A flat, partly aromatic protein surface poses a double problem for a binder: nonpolar groups must be covered closely, while the charges and hydroxyls among them need partners to replace the water they lose. The site considered here, on a glyoxalase from Ignavibacteriota (possibly a single domain of it), spread such groups across strands and loops. The binder was a helical miniprotein of 85 residues.

Target sequence: MKLTTGIGGTFIFSENPKELADWYTKMFGFNFEGGGSAFYQVFINLDQEDQSKKIDFHFAIMKGNESYKREVKEETDNMYGDQNYMLNIRTENIENLISHLTENGVVIIKTEDYDYGKFAWVRDPEGNRIELYQPLFPA

Starting binder: SNPFVLYYYRKIQRDAFKFRALKFALANKEVENPEKVEELIEEQYEVIKEIIALVKEADPSYSEEIEELEEELDEIYDEIMELLQ

In silico complex, binder last:
Amino acid sequence: MKLTTGIGGTFIFSENPKELADWYTKMFGFNFEGGGSAFYQVFINLDQEDQSKKIDFHFAIMKGNESYKREVKEETDNMYGDQNYMLNIRTENIENLISHLTENGVVIIKTEDYDYGKFAWVRDPEGNRIELYQPLFPA
Amino acid sequence: SNPFVLYYYRKIQRDAFKFRALKFALANKEVENPEKVEELIEEQYEVIKEIIALVKEADPSYSEEIEELEEELDEIYDEIMELLQ
């Protein structure tokens, strides 16, 4: 018997959860439930061993206490090494996503294009590093 | 919905993500033979591109050749891991 069945979700602690949730909605098309000090969206995954079985993945933005305020580093730092965890957001068309983000004032830190997939990196308004990912799909 | 193509595209994405994670881990390490590491990273890209080209043919008769290339990727990964130790 397996000890676990997967990762059930991830949370970000935010100084301004409503404003941050609104930003994620505007930039990535998320659709949060909740309010006040906790905003969440459920994404659906498939079970690894029985792909007819759906399981929930919870993404949440929650009010942090003052001890969780994130320090903002200069953009010249190595993006790969300044956070313990990093959100990876999938897209079917990274060029369209990048265009949308830049039209809304988001700075694209770096891009990497490979035959197997495309990547870009940005920060949210609270300095959290985000990886954008277009995986290889069948035609 | 070709099962052969879907299976290998998913495997290719896992292979690529594994090497990407390794490249990320190497970004902040001093390694004894950095030119060899760069050579191995370039080699795995060429192998992955070859696998992609074969999978795009959508012909299961390429399965044996693809599996040999997947074994080559495993060998490259192991060699890089040895250079990290």
């Amino acid at each position: 018997m397996k000890l676990t069945t997967g990762i059930g979700g991830t949370f970000i602690f935010s100084e301004n959860p409503k404003e941050l949730a609104d930003w994620y909605t505007k930039m990535f098309g998320f659709n949060f439930e909740g309010g006040g000090s906790a905003f969440y969206q459920v994404f659906i995954n498939l079970d690894q061993e029985d792909q007819s079985k759906k399981i929930d993945f919870h993404f949440a933005i929650m009010k942090g206490n003052e001890s969780y305020k994130r320090e903002v580093k200069e953009e010249t730092d190595n993006m790969y090494g300044d956070q313990n965890y990093m959100l990876n957001i999938r897209t079917e068309n990274i060029e369209n996503l990048i265009s949308h983000l830049t039209e809304n004032g988001v700075v694209i830190i770096k891009t990497e294009d490979y035959d197997y997939g495309k990547f870009a990196w940005v920060r949210d308004p609270e300095g959290n590093r985000i990886e954008l990912y277009q995986p290889l799909f069948p035609a | 919905s070709n099962p052969f193509v879907l299976y290998y595209y998913r495997k290719i994405q896992r292979d690529a993500f594994k090497f990407r994670a390794l490249k990320f881990a190497l970004a902040n390490k001093e390694v004894e033979n950095p030119e060899k590491v760069e050579e191995l990273i370039e080699e795995q890209y060429e192998v992955i591109k070859e696998i992609i080209a074969l999978v795009k043919e959508a012909d299961p008769s390429y399965s044996e050749e693809i599996e040999e290339l997947e074994e080559e990727l495993d060998e490259i990964y192991d060699e890089i891991m040895e250079l990290l130790q």

All structures and changes in binding described here were predicted by computation, and none was observed experimentally.

At the outset, the binder's first helix placed Tyr9 against target Phe137, Ala16 against Tyr116 and Phe24 against Tyr80. Binder Arg20 lay on target Tyr116 and Phe119 and paired with Glu131. From the second helix, Tyr45, Lys49 and Ile52 met the target's Tyr114–Tyr116 segment. Each variant was compared with the reference, meaning the best design up to that point, and mutations always refer to the binder.

## Variant 1

Our model suggested that L6Q/I41L/Y45E/S63E left recognition of the target about the same. Binder positions 6, 41 and 63 made no lasting contact before or after. Glu45 gave up the tyrosine's contacts with target Tyr114 and Tyr116 and only grazed Asp115. Binder Phe17 newly reached target Phe119, which may have compensated. The starting design remained the reference.

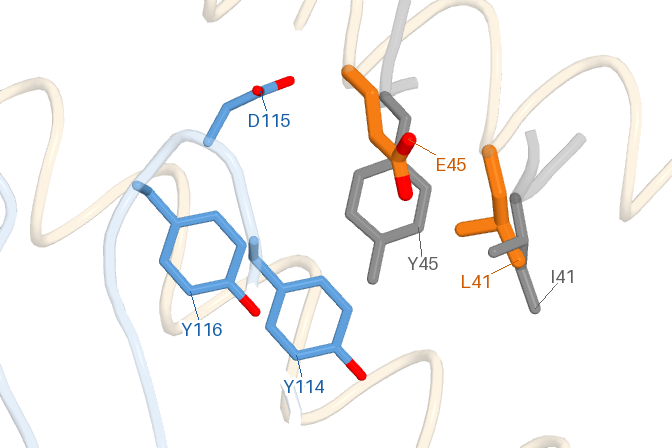
Y45E and I41L are shown with target Tyr114, Asp115 and Tyr116, with old side chains in gray, new ones in orange and target residues in blue. Throughout, dashed lines are the polar contacts of just the one model drawn; the text counts only contacts that most of the models share.

## Variant 2

I12H/Q13R/A16M/K49R probably made a worse binder and was set aside. No reliable complex was modelled. In the reference, binder Ala16 sat against target Tyr116, and Gln13 brushed Tyr133 and its neighbors. Methionine may have crowded the tyrosine, or arginine at 13 may have been repelled by target Arg90, but neither effect was isolated.

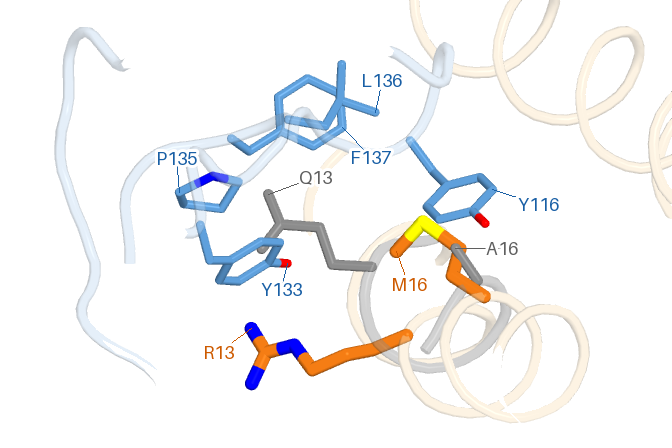
Q13R and A16M are shown with target Tyr116, Tyr133 and Pro135–Phe137.

## Variant 3

Placed in the reference, F19H/K23L/A27K shifted predicted binding strongly for the better. Binder Phe19 had made no stable contact, whereas His19 lay against target Tyr114 and Tyr116 and hydrogen-bonded to the latter. Leu23 covered target Tyr114, which lysine had only skimmed. A polar ring and a branched hydrocarbon plausibly suited these tyrosines, although Lys27 came near the like charge of target Lys110. Binder Tyr45 also gained a hydrogen bond to target Asp115, and Val5 reached Phe137. The three mutations were carried forward together, their separate contributions unknown.

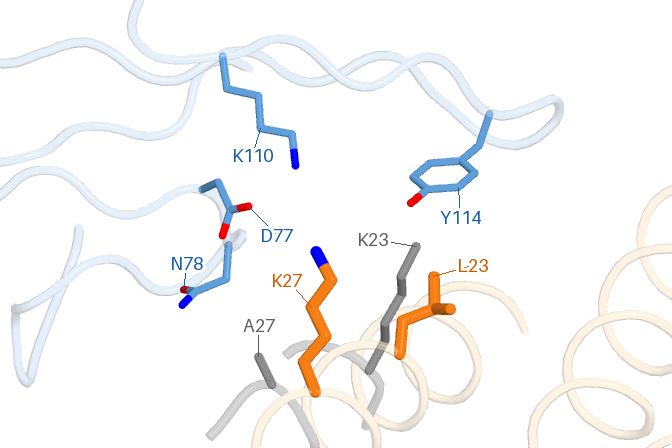
A27K and K23L are shown with target Asp77, Asn78, Lys110 and Tyr114.

## Variant 4

Carrying L6Q, the binder was predicted to attach about as firmly as before. Neither leucine nor glutamine at this first-helix position engaged the target steadily, and the reference was unchanged.

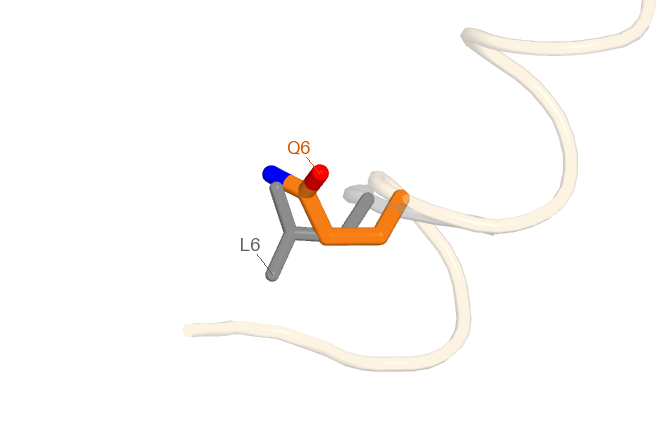
L6Q is shown, with no target residue near enough to be drawn.

## Variant 5

With A16G/L23I/F24N/K49F, the binder was expected to bind less avidly, and the set was dropped. Gly16 replaced side-chain contact with target Tyr116 by a backbone hydrogen bond, and Ile23 scarcely reached Tyr114. Asn24 traded target Tyr80 for Met79, while Phe49 stayed against Asp115. New contacts elsewhere apparently did not repay the poorer coverage of the tyrosines. Glycine may also have loosened the helix.

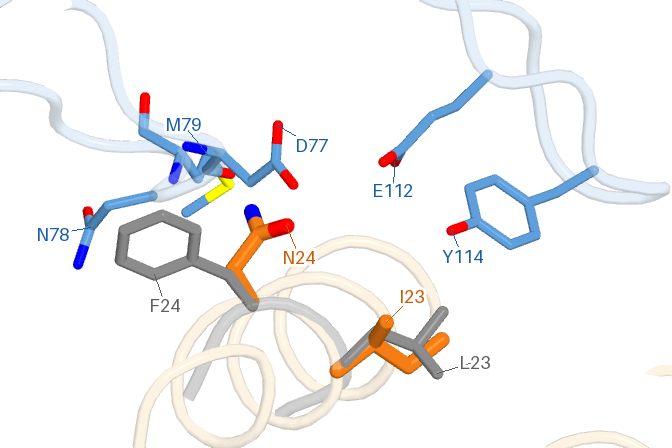
F24N and L23I are shown with target Asp77–Met79, Glu112 and Tyr114, the old binder being superimposed on the new pose.

## Variant 6

For Q13E, the computed verdict was stabilizing for binding. Binder Gln13 had only brushed target Tyr133. Glu13 rested against that ring, hydrogen-bonded to it and formed a salt bridge with target Arg90. Because the two side chains are nearly the same size, the gain most likely came from the carboxylate. Binder Lys56 lost contact with target Phe137, but the variant became the reference.

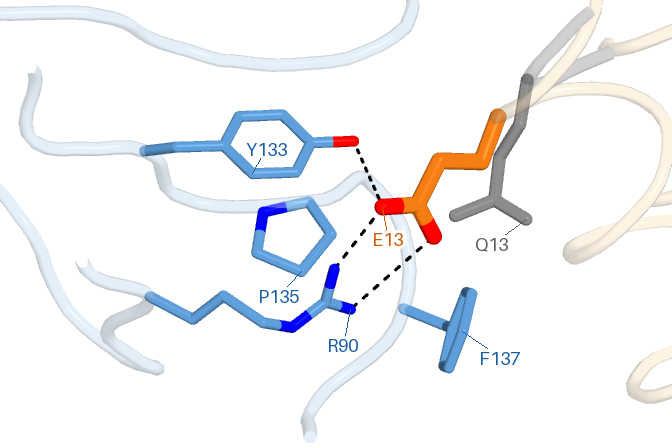
Q13E is shown with target Arg90, Tyr133, Pro135 and Phe137.

## Variant 7

The model suggested that R20L/F24K/K27Y severely hindered recognition, and it yielded no trustworthy complex. In the reference, which was retained, binder Arg20 hydrogen-bonded to target Tyr80, paired with Glu112 and lay on Tyr116 and Phe119. Leucine could supply neither polar interaction. Lysine at 24 also removed a ring from beside target Tyr80, so the blame could not be assigned to one position.

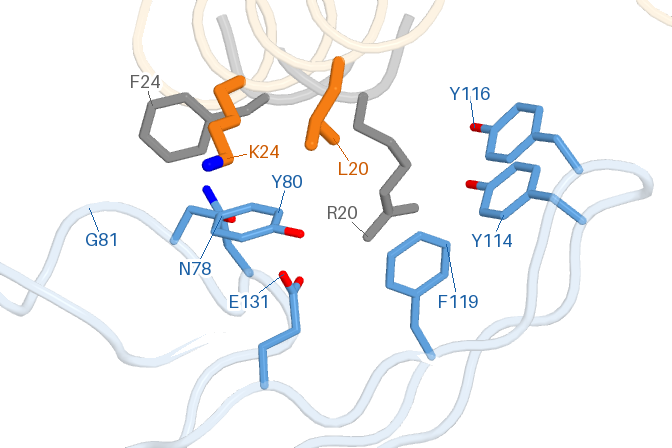
R20L and F24K are shown with target Tyr80, Tyr116, Phe119, Glu131 and nearby residues, the variant being superimposed on the earlier pose.

## Variant 8

L6Q, now tested alongside binder Glu13, was probably a neutral change for binding. Position 6 again had no steady partner with either side chain, and the mutation was not kept.

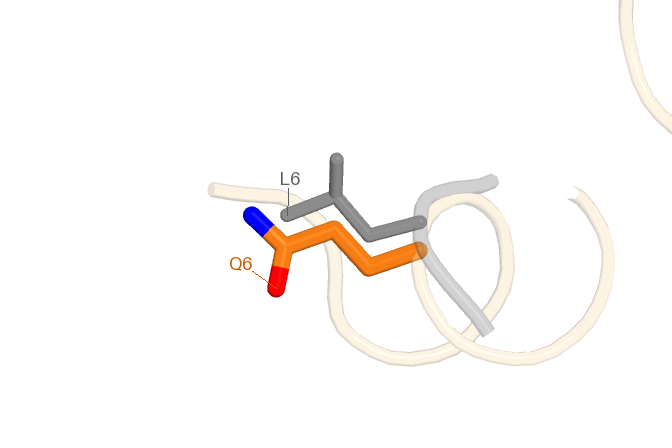
L6Q is shown without target residues, none being close enough.

## Variant 9

Introduced into the reference, R20V shifted predicted binding sharply for the worse and was discarded. Val20 touched target Phe119 and Trp121 but lost the arginine's hydrogen bond, salt bridge and contact with Tyr116. Binder Phe17 and Phe24 found new contacts, while Asn28 lost its hydrogen bond to target Asn78. This single mutation implied that nonpolar contact could not replace arginine's combination of reach and charge.

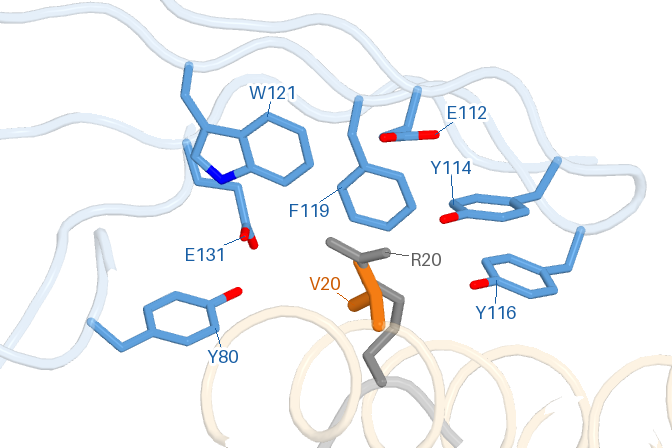
R20V is shown with target Tyr80, Glu112, Tyr116, Phe119, Trp121 and neighboring residues.

## Variant 10

Carrying Y9E/E13A/F17N, the binder was predicted to attach less firmly, so the reference stood. Ala13 abandoned target Arg90 and Tyr133, Asn17 lost the phenylalanine's contact with Tyr133, and Glu9 kept Phe137 but not Leu136. Stripping partners from around Tyr133 probably outweighed a new salt bridge between binder Lys27 and target Asp77.

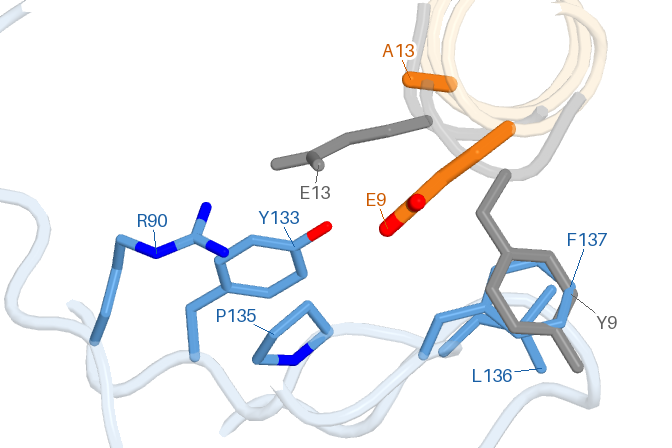
E13A and Y9E are shown with target Arg90, Tyr133 and Pro135–Phe137.

## Variant 11

With E13Q/K27A/S63E, the modelled binder held the target less avidly and was not adopted. Gln13 lost the salt bridge to target Arg90 and only grazed Tyr133. Ala27 and the third-helix Glu63 made no lasting contact, and binder Asn28 released target Asn78. Removing a like charge near target Lys110 evidently did not offset these losses, consistent with the value of glutamate at 13.

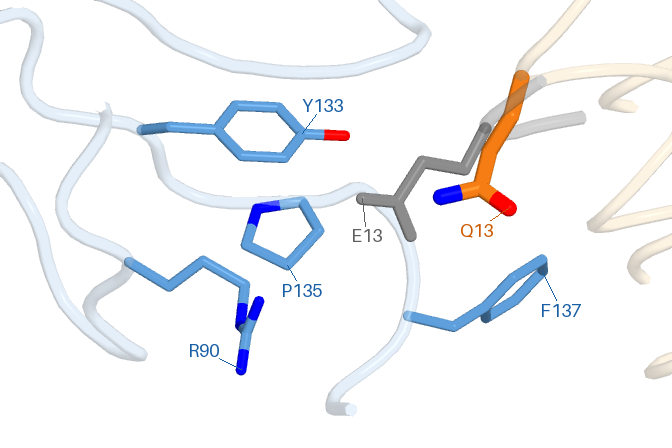
E13Q is shown with target Arg90, Tyr133, Pro135 and Phe137.

## Variant 12

Y9K/R10E/A16I/R20N was predicted to be strongly destabilizing for binding and was dropped. No dependable pose emerged. Asparagine lacked the length and charge of binder Arg20, which may have been enough to explain the result. Isoleucine also added bulk where Ala16 had met target Tyr116, and lysine replaced the ring beside target Leu136 and Phe137.

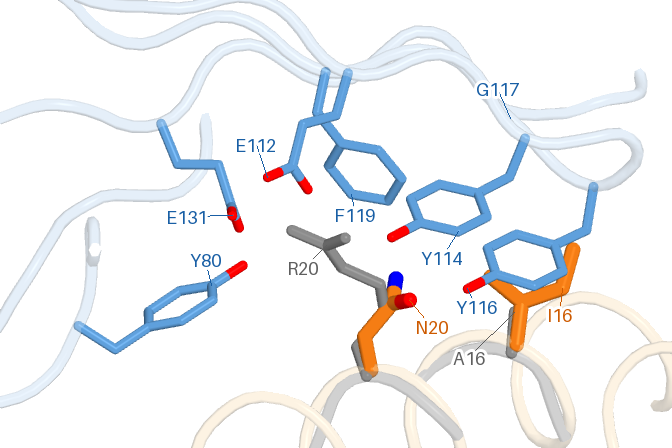
R20N and A16I are shown with target Tyr80, Glu112, Tyr116, Phe119 and nearby residues, the variant being superimposed on the earlier pose.

## Variant 13

Our model suggested that Y9M/K27T/I52S greatly hindered recognition, leaving no credible complex and the reference in place. Binder Ile52, on the second helix, had spanned target Asp115, Tyr116 and Leu136. Small, polar serine would cover that patch poorly. Since binder Tyr9 had also touched Leu136, the two losses may have compounded.

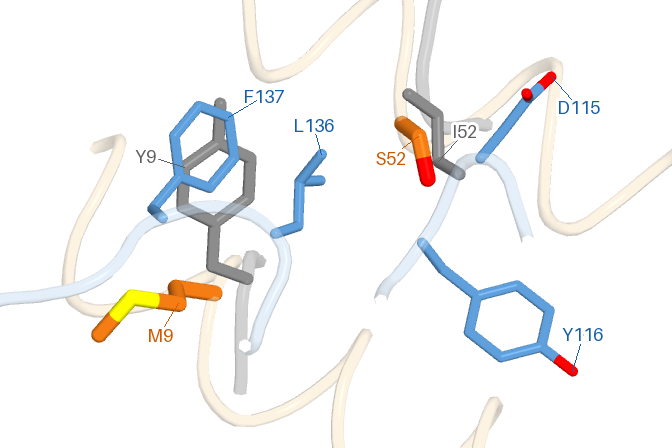
I52S and Y9M are shown with target Asp115, Tyr116, Leu136 and Phe137.

## Variant 14

F24G/Y45K/K56L probably made a much worse binder and was rejected. Binder Tyr45 had lain along target Tyr114–Tyr116 and hydrogen-bonded to both the backbone and side chain of Asp115. Lys45 made no steady contact, despite its complementary charge. Gly24 hardly reached target Tyr80, and binder Glu13, His19 and Asn28 also lost contacts. Leu56 gained target Phe137, apparently little recompense for two missing rings.

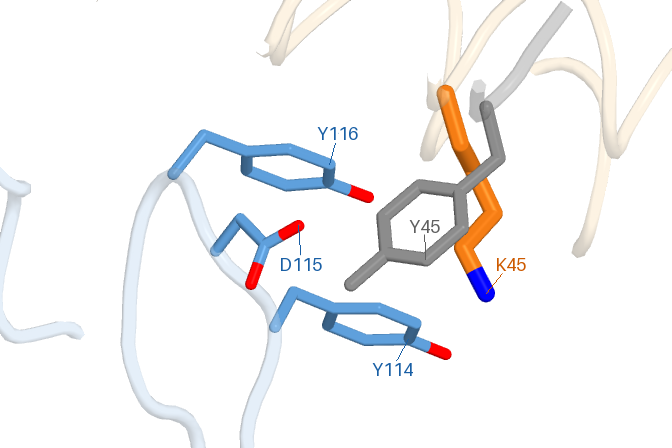
Y45K is shown with target Tyr114, Asp115 and Tyr116.

## Variant 15

Placed in the reference, Y9F/R10N/A16R shifted predicted binding unfavorably and was not retained. Phe9 kept target Phe137 and exchanged Leu136 for Pro135, while Asn10 lost a marginal contact with Gln51. Arg16 stayed against target Tyr116 and hydrogen-bonded to Tyr133, but binder Glu13 lost its salt bridge to target Arg90. The added arginine may have disturbed that pair.

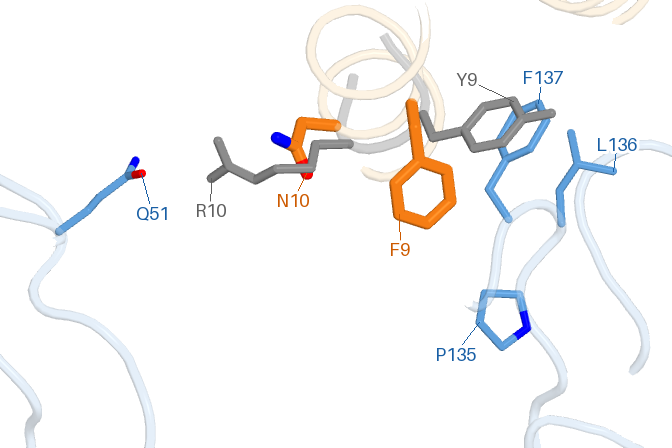
Y9F and R10N are shown with target Gln51 and Pro135–Phe137.

## Variant 16

Carrying Y9F/R20S/K49A/K56Y, the binder was expected to attach far less firmly, and the reference stayed. The complex could not be modelled with confidence. Serine could not reproduce binder Arg20's network, and alanine shortened the side chain that had met target Asp115. The earlier R20V result made position 20 the likeliest cause.

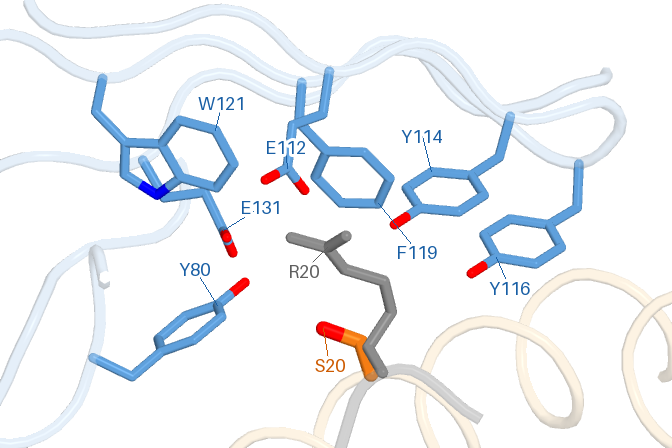
R20S is shown with target Tyr80, Glu112, Tyr116, Phe119, Glu131 and neighbors, the variant being superimposed on the earlier pose.

## Variant 17

With E13Y, predicted binding was much less avid, and glutamate was kept. Binder Tyr13 still lay against target Tyr133 but lost the hydrogen bond and the salt bridge to Arg90. Ring contact was apparently no substitute for a compact acid between these two residues.

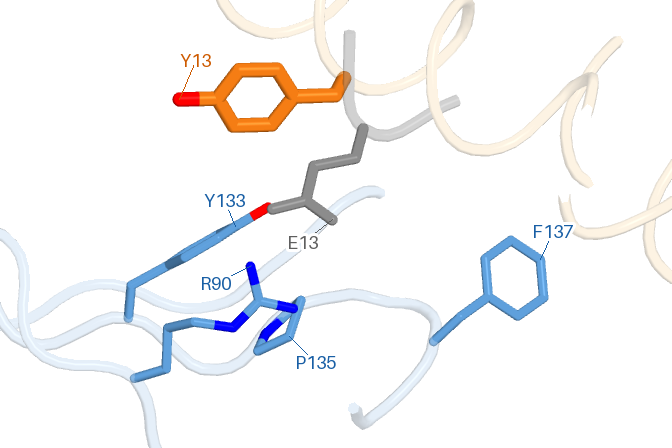
E13Y is shown with target Arg90, Tyr133, Pro135 and Phe137.

## Variant 18

For L6Q/Y9R/R10L/Q44H, the computed verdict was stabilizing for binding, and the variant became the reference. Binder Gln6 now hydrogen-bonded to the backbone of target Pro138. Arg9 kept target Phe137 and exchanged Leu136 for Ala139, although it approached the like charge of Arg90. Leu10 and His44 had no steady partners. Elsewhere, binder Ile12 met target Phe137, Lys56 met Leu136, and Lys27 paired with Asp77. Closer engagement of the target's C-terminal loop may explain the gain. L6Q had appeared neutral alone, so any contribution from it probably depended on the accompanying mutations.

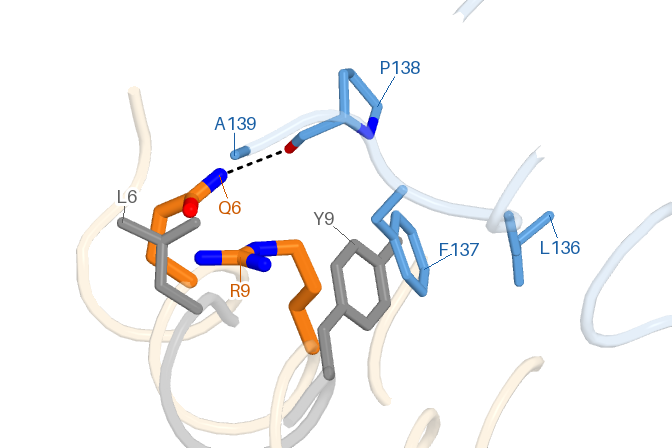
Y9R and L6Q are shown with target Leu136–Ala139.

## Variant 19

The model suggested that R9F/E13I/K49R badly hindered recognition, and the set was discarded. No reliable pose was obtained. Isoleucine removed the carboxylate that had engaged target Arg90 and Tyr133, in keeping with the other losses at binder position 13. The effects of Phe9 near target Phe137 and Arg49 near Asp115 could not be separated from it.

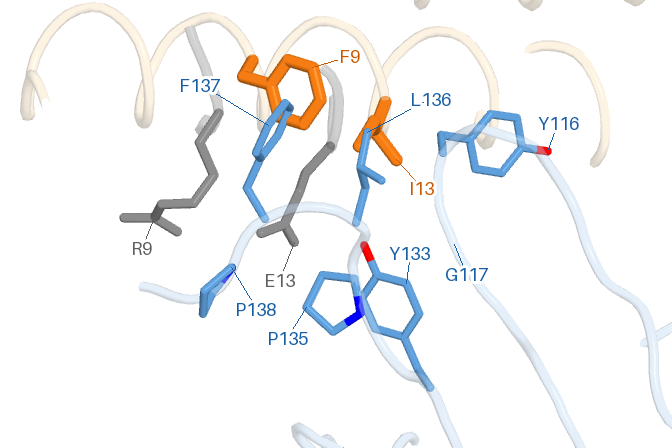
R9F and E13I are shown with target Tyr116, Tyr133, Pro135–Pro138 and Gly117, the variant being superimposed on the earlier pose.

## What the site favored

The best design was variant 18, which carried L6Q/Y9R/R10L/Q13E/F19H/K23L/A27K/Q44H relative to the start. It was predicted to bind far better than the starting design, through a confidently modelled interface.

Final binder: SNPFVQYYRLKIERDAFKHRALLFALKNKEVENPEKVEELIEEHYEVIKEIIALVKEADPSYSEEIEELEEELDEIYDEIMELLQ

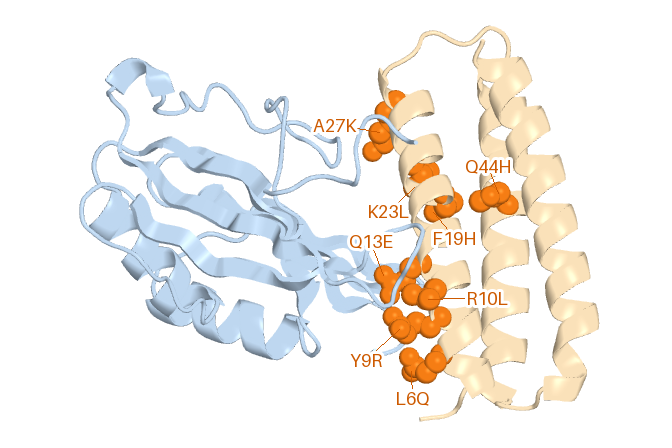
The final complex is shown with the target in pale blue, the binder in pale orange and side chains differing from the start as orange spheres.

The predictions most clearly favored two charged binder residues, each tested by single mutation. Position 13 called for glutamate, pairing with target Arg90 and hydrogen-bonding to Tyr133. Position 20 called for arginine, lying across target Tyr116 and Phe119 to reach an acid, either Glu131, as in the final design, or Glu112.

Evidence for the surrounding positions came from combined mutations and was less certain. Around target Tyr114–Tyr116, the predictions favored small Ala16, hydrogen-bonding His19 and Tyr45, nonpolar Leu23 and Ile52, and Lys49 beside Asp115. Binder Phe24 covered target Asn78–Tyr80, with Lys27 pairing with Asp77. At the other end, binder Val5, Arg9, Ile12, Val55 and Lys56 surrounded target Phe137, and Gln6 bonded to the loop's backbone.

The predictions argued most firmly against removing the charge at binder position 13 or 20, even when the replacement kept nonpolar contact. More tentatively, they disfavored replacing Ala16 or exchanging Phe24 and Ile52 for small or polar residues. Like charges near target Arg90 and Lys110 were tolerated, and an added contact did not help reliably when it came at the cost of an established polar pair.